The starting design is a 63-residue minibinder directed at secreted and transmembrane protein 1 from Muroidea. All complex structures described here are computed, and effects on binding are inferred from those models rather than measured.

Target sequence: MLTCSLASSVPAPRILSTLLLLAASLNAQNEIWDSPSCTEDVVSVLRGSPAVMACNISNAFTDVSIRLIAGGQDRTIFKEMPPGLFSRGGWQLQIQGGQAQLVIQDAQDAHAGLYFWQLHGRQRENKNITLNVSHRAQ

Starting design: DDEEREAKILRYLIEIANTIAQIAELIQKAKEASGEERRKYIRRIRELFRNLIEDIEDLEELL

Computed backbone of the complex, before any changes:
């Protein structure tokens, strides 16, 4: 007969499932660590033009978070987003497999700054991309 | 809710375990390396420990 902690309550079966999934994760045949790669450290676009930033890992994403740091402000744009397509405030984030792309169709001064990417797949990786938005000289 | 929180805790635990496994692999590589190659492994190990601490901090917020 199982003990009360293992047999009689929903939390006990969840704990056992958690431990089994953890063990399976450690034994998974995945010979590749995430190995994050982003397009460019600095992306420069003209005001009003599209801007594209992307980060890829060798494994499937669990989630991606993106913060914008500009003018001394740290602003969360997307938090712990799973695979999918998400839009907010002029940003569009697409996450599929190990590919994550952030698109700004109409880049404005408010979009400029340091984008801090938290990439969660097999492990955590952090990457920075700076977006510069310039004005036309003419 | 409690079910979403527990699922998220599981994901962090798996991520932590994988980071520890990668650190262990890199420690073995560092023991077999010398010079700049060893220093590269040590720098990566240090980065992974920082990531591990961040995961633990995020996990703590869920508890």
């Amino acid at each position: 007969m199982l003990t009360c902690s293992l047999a009689s309550s929903v939390p006990a079966p969840r704990i056992l499932s958690t431990l089994l999934l953890l063990a399976a994760s450690l034994n998974a045949q995945n010979e590749i660590w995430d190995s994050p790669s982003c397009t460019e450290d600095v992306v420069s676009v003209l005001r009003g033009s599209p801007a594209v930033m992307a980060c890829n890992i060798s494994n499937a994403f669990t989630d991606v978070s993106i913060r914008l740091i500009a003018g001394g402000q740290d602003r969360t744009i997307f938090k712990e987003m799973p695979p999918g397509l998400f839009s907010r405030g002029g940003w569009q984030l697409q996450i599929q497999g190990g590919q994550a792309q952030l698109v700004i169709q109409d880049a404005q001064d408010a979009h400029a700054g340091l984008y801090f990417w938290q990439l969660h797949g097999r492990q955590r990786e952090n990457k920075n991309i700076t977006l510069n938005v310039s004005h036309r000289a003419q | 809710d409690d079910e979403e929180r527990e699922a998220k805790i599981l994901r962090y635990l798996i991520e932590i375990a994988n980071t520890i496994a990668q650190i262990a692999e890199l420690i073995q590589k560092a023991k077999e390396a010398s010079g700049e190659e060893r220093r590269k492994y040590i720098r990566r190990i240090r980065e992974l420990f920082r990531n591990l601490i961040e995961d633990i901090e995020d996990l703590e917020e869920l508890l």

The binder presents two helices to the target. On helix 1, K8 forms a salt bridge with target E80, and E15 hydrogen-bonds to target H120 while lying against Q123 and R124. Binder N18 bonds to the backbone of target R122. Binder A21, Q22 and E25 gather around target W33, with Q22 also bonding to Q123.

On helix 2, binder E54, D55 and D58 form salt bridges with target R124, whose backbone bonds to binder N51. E54 also reaches target N126. Binder R44 pairs with target E125, and binder E47 sits near that same acid. Each mutant is built on the working design, the best so far, and compared with it. All substitutions are in the binder.

Judged against the starting design, E15Q confers improved predicted binding. This helix 1 glutamine still rests against target H120 and Q123, but lacks the glutamate's hydrogen bond to H120 and its contact with R124. Binder Y12 now also lies against H120. A neutral amide may be cheaper to bury here than a carboxylate, and the new tyrosine contact may help. E15Q joins the working design.

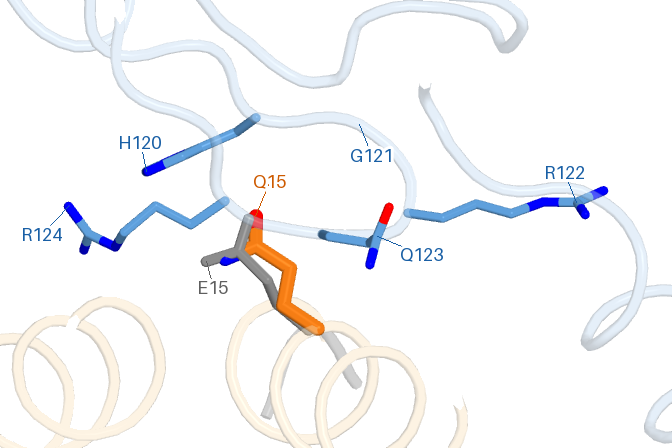
E15Q beside target H120, G121, R122, Q123 and R124, with the old side chain in gray, the new one in orange and target residues in blue. Here and below, any dashes link polar atoms that lie close in one sampled model; a bond that most other predictions lack is treated as absent in the text.

The predicted consequence of E54L is greatly weakened binding. Leucine keeps a contact from helix 2 to target R124, but cannot form the salt bridge with it or the hydrogen bond to N126, and the binder shifts. Nonpolar contact alone seems a poor replacement for the glutamate's particular fit.

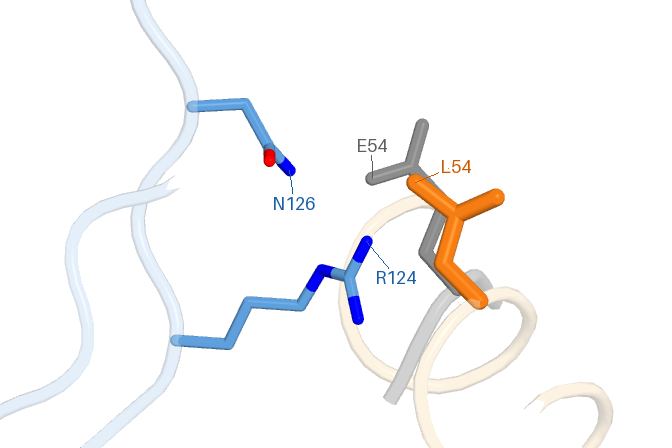
E54L with target R124 and N126.

Mutant E54D has a much lower predicted affinity than the working design. Aspartate retains the contact and salt bridge with target R124 and the hydrogen bond to N126, so the contacts do not explain the loss. Being one methylene shorter, it may make the same bonds with poorer geometry.

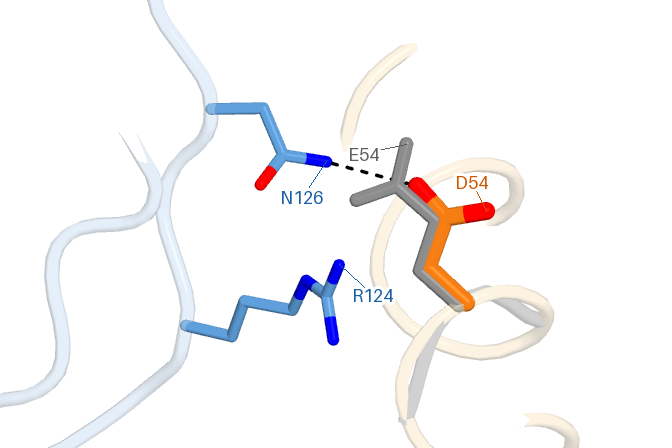
E54D with target R124 and N126, the earlier binder superposed on the mutant's position.

Y12W greatly weakens modelled binding. In the working design, this helix 1 tyrosine hydrogen-bonds to target E80 and rests against H120. Tryptophan is bulkier and lacks the hydroxyl, either of which could matter, but the mutant cannot be placed reliably enough to tell. Y12 is retained.

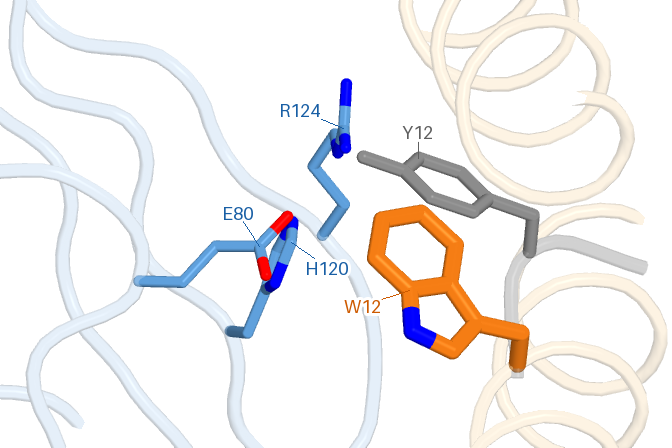
Y12W with target E80, H120 and R124.

As far as predicted binding goes, Q15L is strongly detrimental. Leucine touches target H120 and Q123 just as glutamine does, although the binder moves. The contacts offer no clear cause. Taken with E15Q, the result suggests that this polar patch suits a side chain that is uncharged but still polar.

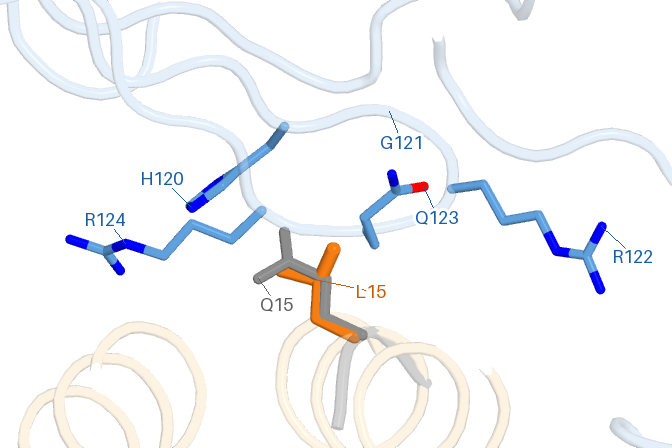
Q15L with target H120, G121, R122, Q123 and R124, the earlier binder superposed on the mutant's position.

Relative to the working design, E54K confers greatly diminished binding in the model. The glutamate's links to target R124 and N126 give way to a complex with no dependable placement. Lysine would bring a positive charge up to R124, so repulsion is a plausible contributor.

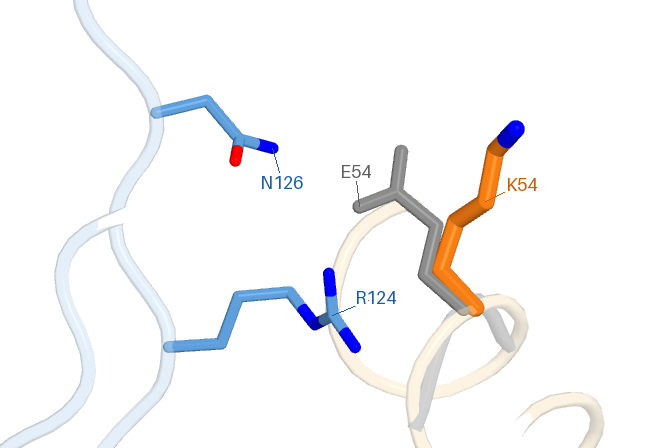
E54K with target R124 and N126, the mutant superposed on the working design's position.

The computed consequence of E25L is much weaker binding. On helix 1, the glutamate hydrogen-bonds to target W33 and lies against it, whereas leucine only grazes target N30, E31 and I32. The binder shifts, bringing its R11 against target T62 and breaking the bond between its Q22 and target Q123. Although tryptophan might seem a natural partner for leucine, its ring NH is a hydrogen-bond donor, and an acceptor at position 25 may help hold this end of the helix.

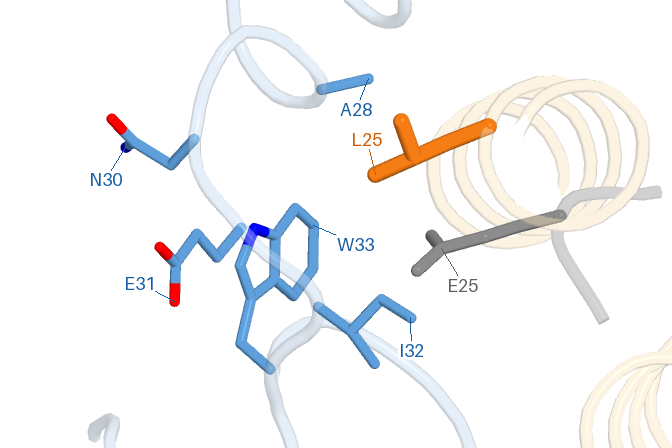
E25L with target A28, N30, E31, I32 and W33.

For Q22G, predicted affinity is far lower. The helix 1 glutamine spans target W33 and Q123, touching the former and bonding to the latter. Glycine does neither, and merely brushes target N27 as the binder moves. The lost bridge between two target loops probably matters, and glycine may also destabilize the helix.

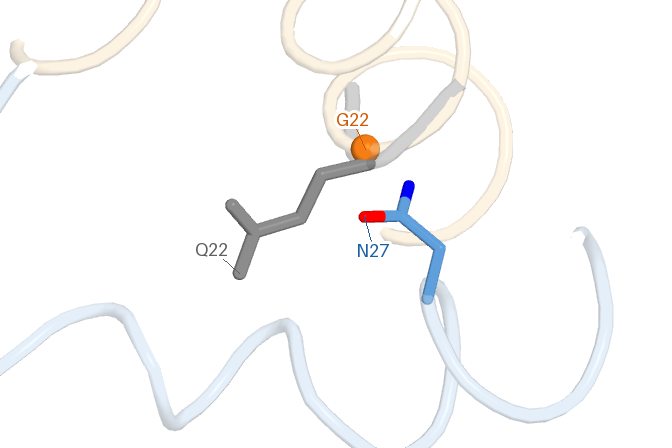
Q22G with target N27, the earlier binder superposed on the mutant's position.

E25R is predicted to weaken binding greatly. Arginine gives up the hydrogen bond and contact with target W33 and lies against target E31 in a shifted complex. Like leucine, it cannot accept a bond from the tryptophan ring, which supports the inference that W33 needs an acceptor here.

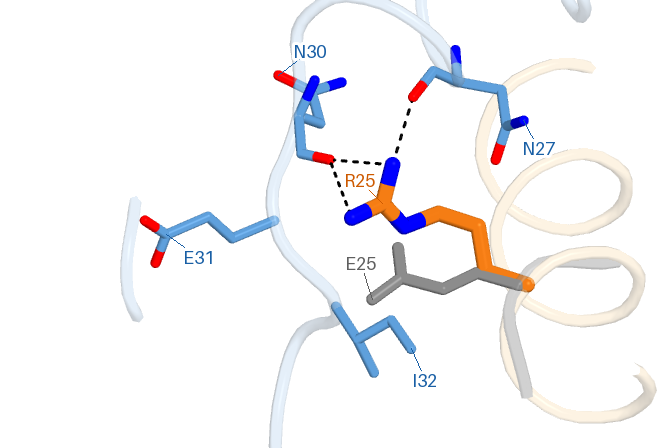
E25R with target N27, N30, E31 and I32, the earlier binder superposed on the mutant's position.

For modelled binding, R11K is beneficial. The helix 1 arginine makes only glancing contact with target T62. With the binder repositioned, lysine forms a salt bridge with target D63 and a hydrogen bond to H120. The charge is unchanged, so the gain probably reflects how the compact amine fits between these partners. The working design becomes R11K/E15Q.

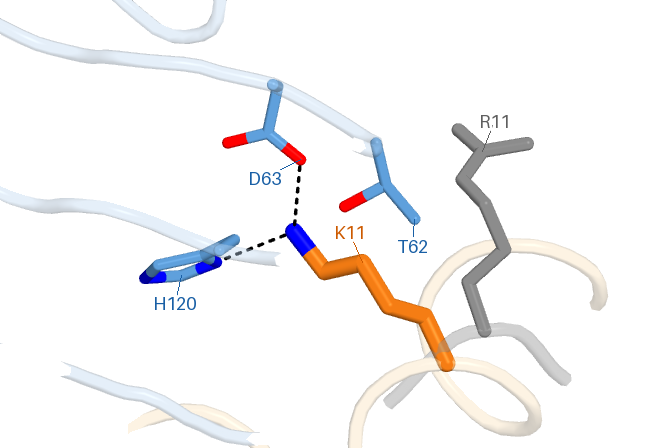
R11K with target T62, D63 and H120.

Judged against this working design, E47M confers diminished predicted binding. The helix 2 glutamate lies close to target E125, an apparently unfavorable pairing, and methionine makes no lasting contact with the target. Removing like charges might be expected to help, and the contacts do not explain why it does not. E47 stays.

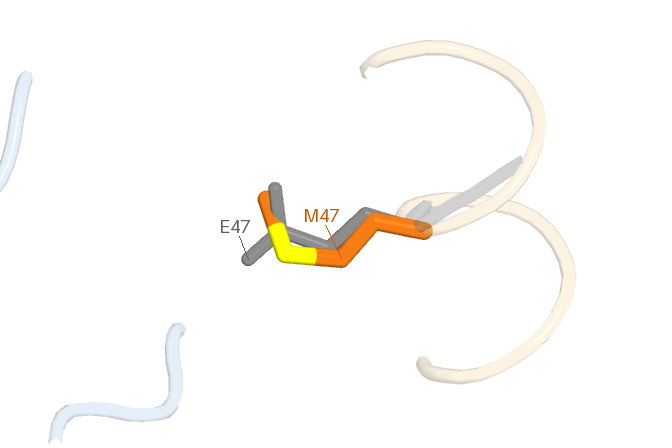
E47M, with the earlier binder superposed on the mutant's position and no target residue near enough to draw.

The predicted consequence of Q28E is essentially preserved binding. Neither side chain at this helix 1 position keeps in contact with the target, so the added charge presumably has little to act on. The substitution is not carried forward.

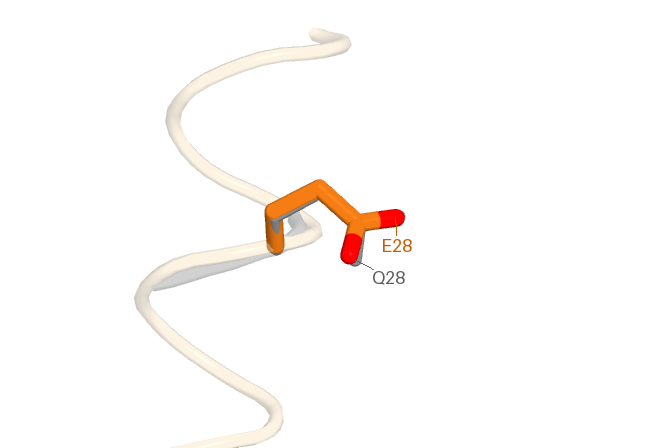
Q28E, with the earlier binder superposed on the mutant's position and no target residue near enough to draw.

Mutant A21E has a much lower computed affinity. The helix 1 alanine only skims target W33, while glutamate presses against it, and binder N18 gains a hydrogen bond to target N27. These added contacts do not account for the loss. One possibility is that a larger, charged group is costly to accommodate beside the tryptophan.

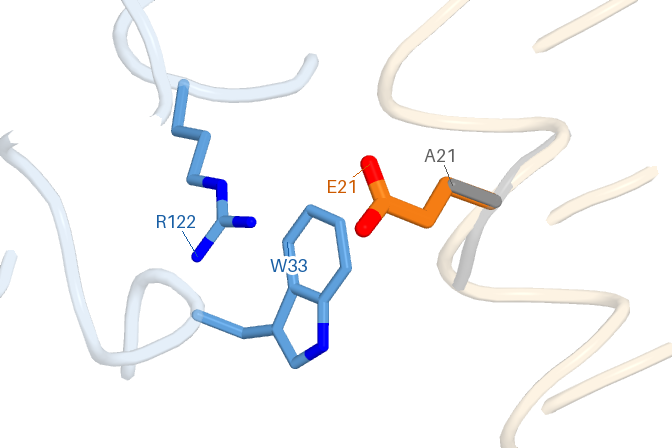
A21E with target W33 and R122, the earlier binder superposed on the mutant's position.

I14S leaves predicted binding about unchanged. Isoleucine and serine at this helix 1 position both make only marginal contact with target R122, which suggests that the side chain contributes little to the interface. The working design keeps I14.

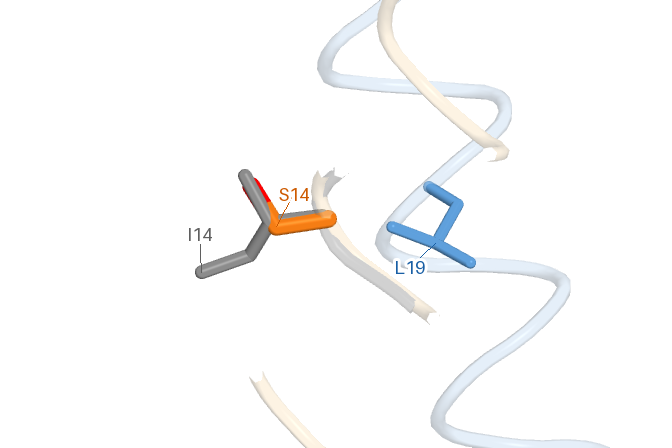
I14S with target L19, the earlier binder superposed on the mutant's position.

As far as computed binding goes, R44H is strongly detrimental. The helix 2 arginine forms a salt bridge with target E125, and the histidine mutant yields no trustworthy arrangement of the complex. Histidine is shorter and mostly uncharged at neutral pH, so it probably cannot sustain that pairing.

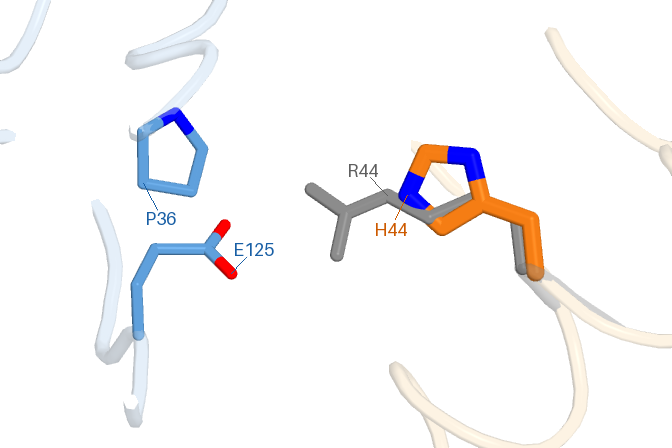
R44H with target P36 and E125, the mutant superposed on the working design's position.

Compared with the working design, Q22H confers improved predicted binding. Histidine keeps the contact with target W33 and the hydrogen bond to Q123, and now also nestles against Q123. Its flat, polar ring appears to fill the space between the two loops more fully while preserving the bridge that glycine removes. The working design becomes R11K/E15Q/Q22H.

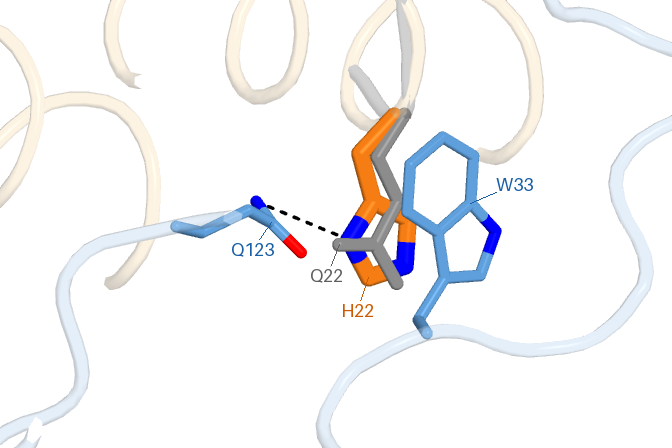
Q22H with target W33 and Q123, the earlier binder superposed on the mutant's position.

The predicted consequence of R44H, introduced now alongside H22, is greatly weakened binding. The salt bridge with target E125 disappears, and histidine finds no stable partner on the target. Binder Q15 gains a hydrogen bond to target H120, evidently without compensating. The agreement between the two backgrounds points to a need for a long, positive side chain here.

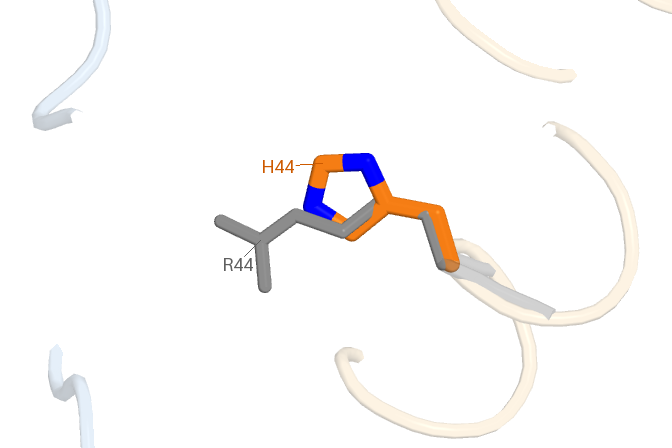
R44H in the H22 background, with the earlier binder superposed on the mutant's position and no target residue near enough to draw.

For K11N, modelled affinity is far lower. Asparagine hydrogen-bonds to target D63, but the salt bridge and the bond to H120 are lost. Changes spread along helix 1: Q15 gains bonds to the backbone of target G121 and R124, A21 moves from target N27 to W33, and H22 loses its hold on target Q123. Considering arginine as well, position 11 seems to need both the charge and the shape of lysine.

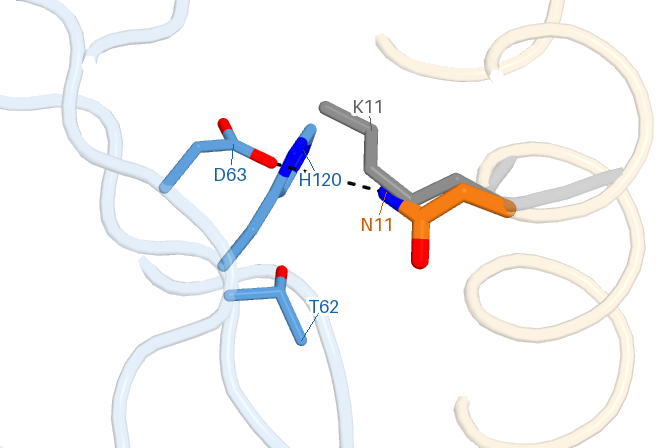
K11N with target T62, D63 and H120, the earlier binder superposed on the mutant's position.

E54R greatly weakens predicted binding. Arginine still lies against target R124, but the salt bridge and the bond to N126 are gone, and binder A21 loses contact with target N27. Leucine, aspartate, lysine and arginine all fare much worse than glutamate, suggesting that both negative charge and reach matter at this position.

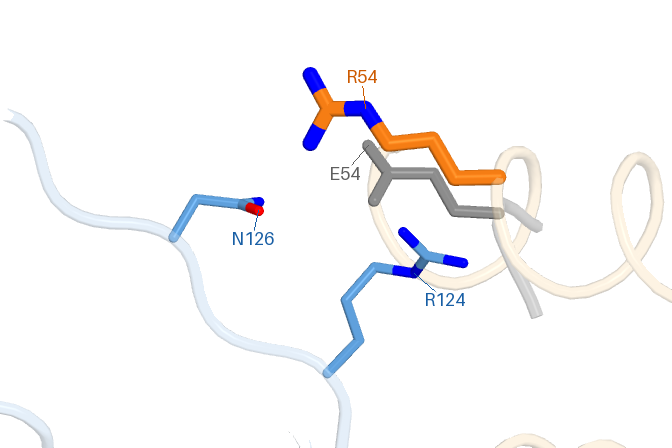
E54R with target R124 and N126.

The best design overall is R11K/E15Q/Q22H. Its interface is modelled with confidence, and its predicted binding is far better than that of the starting design.

Final design: DDEEREAKILKYLIQIANTIAHIAELIQKAKEASGEERRKYIRRIRELFRNLIEDIEDLEELL

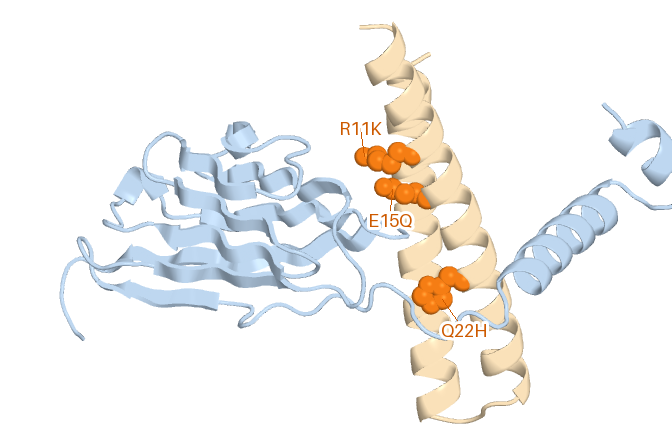
The final complex, with the target in pale blue, the binder in pale orange and side chains that differ from the start as orange spheres.

The predictions favor a largely polar binder face fitted closely to the target stretch from H120 to N126, with further holds at D63, E80 and W33. On helix 1, they favor lysine at 11 to link target D63 and H120, tyrosine at 12 to link E80 and H120, and a neutral amide at 15 against H120 and Q123. Toward target W33, they favor a small residue at 21, histidine at 22 to bridge to Q123, and glutamate at 25 as a hydrogen-bond acceptor. On helix 2, they favor arginine at 44 for target E125 and glutamate at 54 for R124 and N126. Binder K8, N18, N51, D55 and D58 also make polar contacts in the final model, but their substitution is untested. Positions 14 and 28 tolerate the changes tried.

The models disfavor leucine in place of the polar residues at 15, 25 and 54, positive charge at 25 or 54, glutamate at 21, glycine at 22, and methionine at 47 despite the nearby like charge it removes. Similar side chains are not reliably interchangeable on this surface: Y12W and E54D are predicted to cost much, whereas R11K is predicted to help, so length and shape deserve as much attention as chemical class.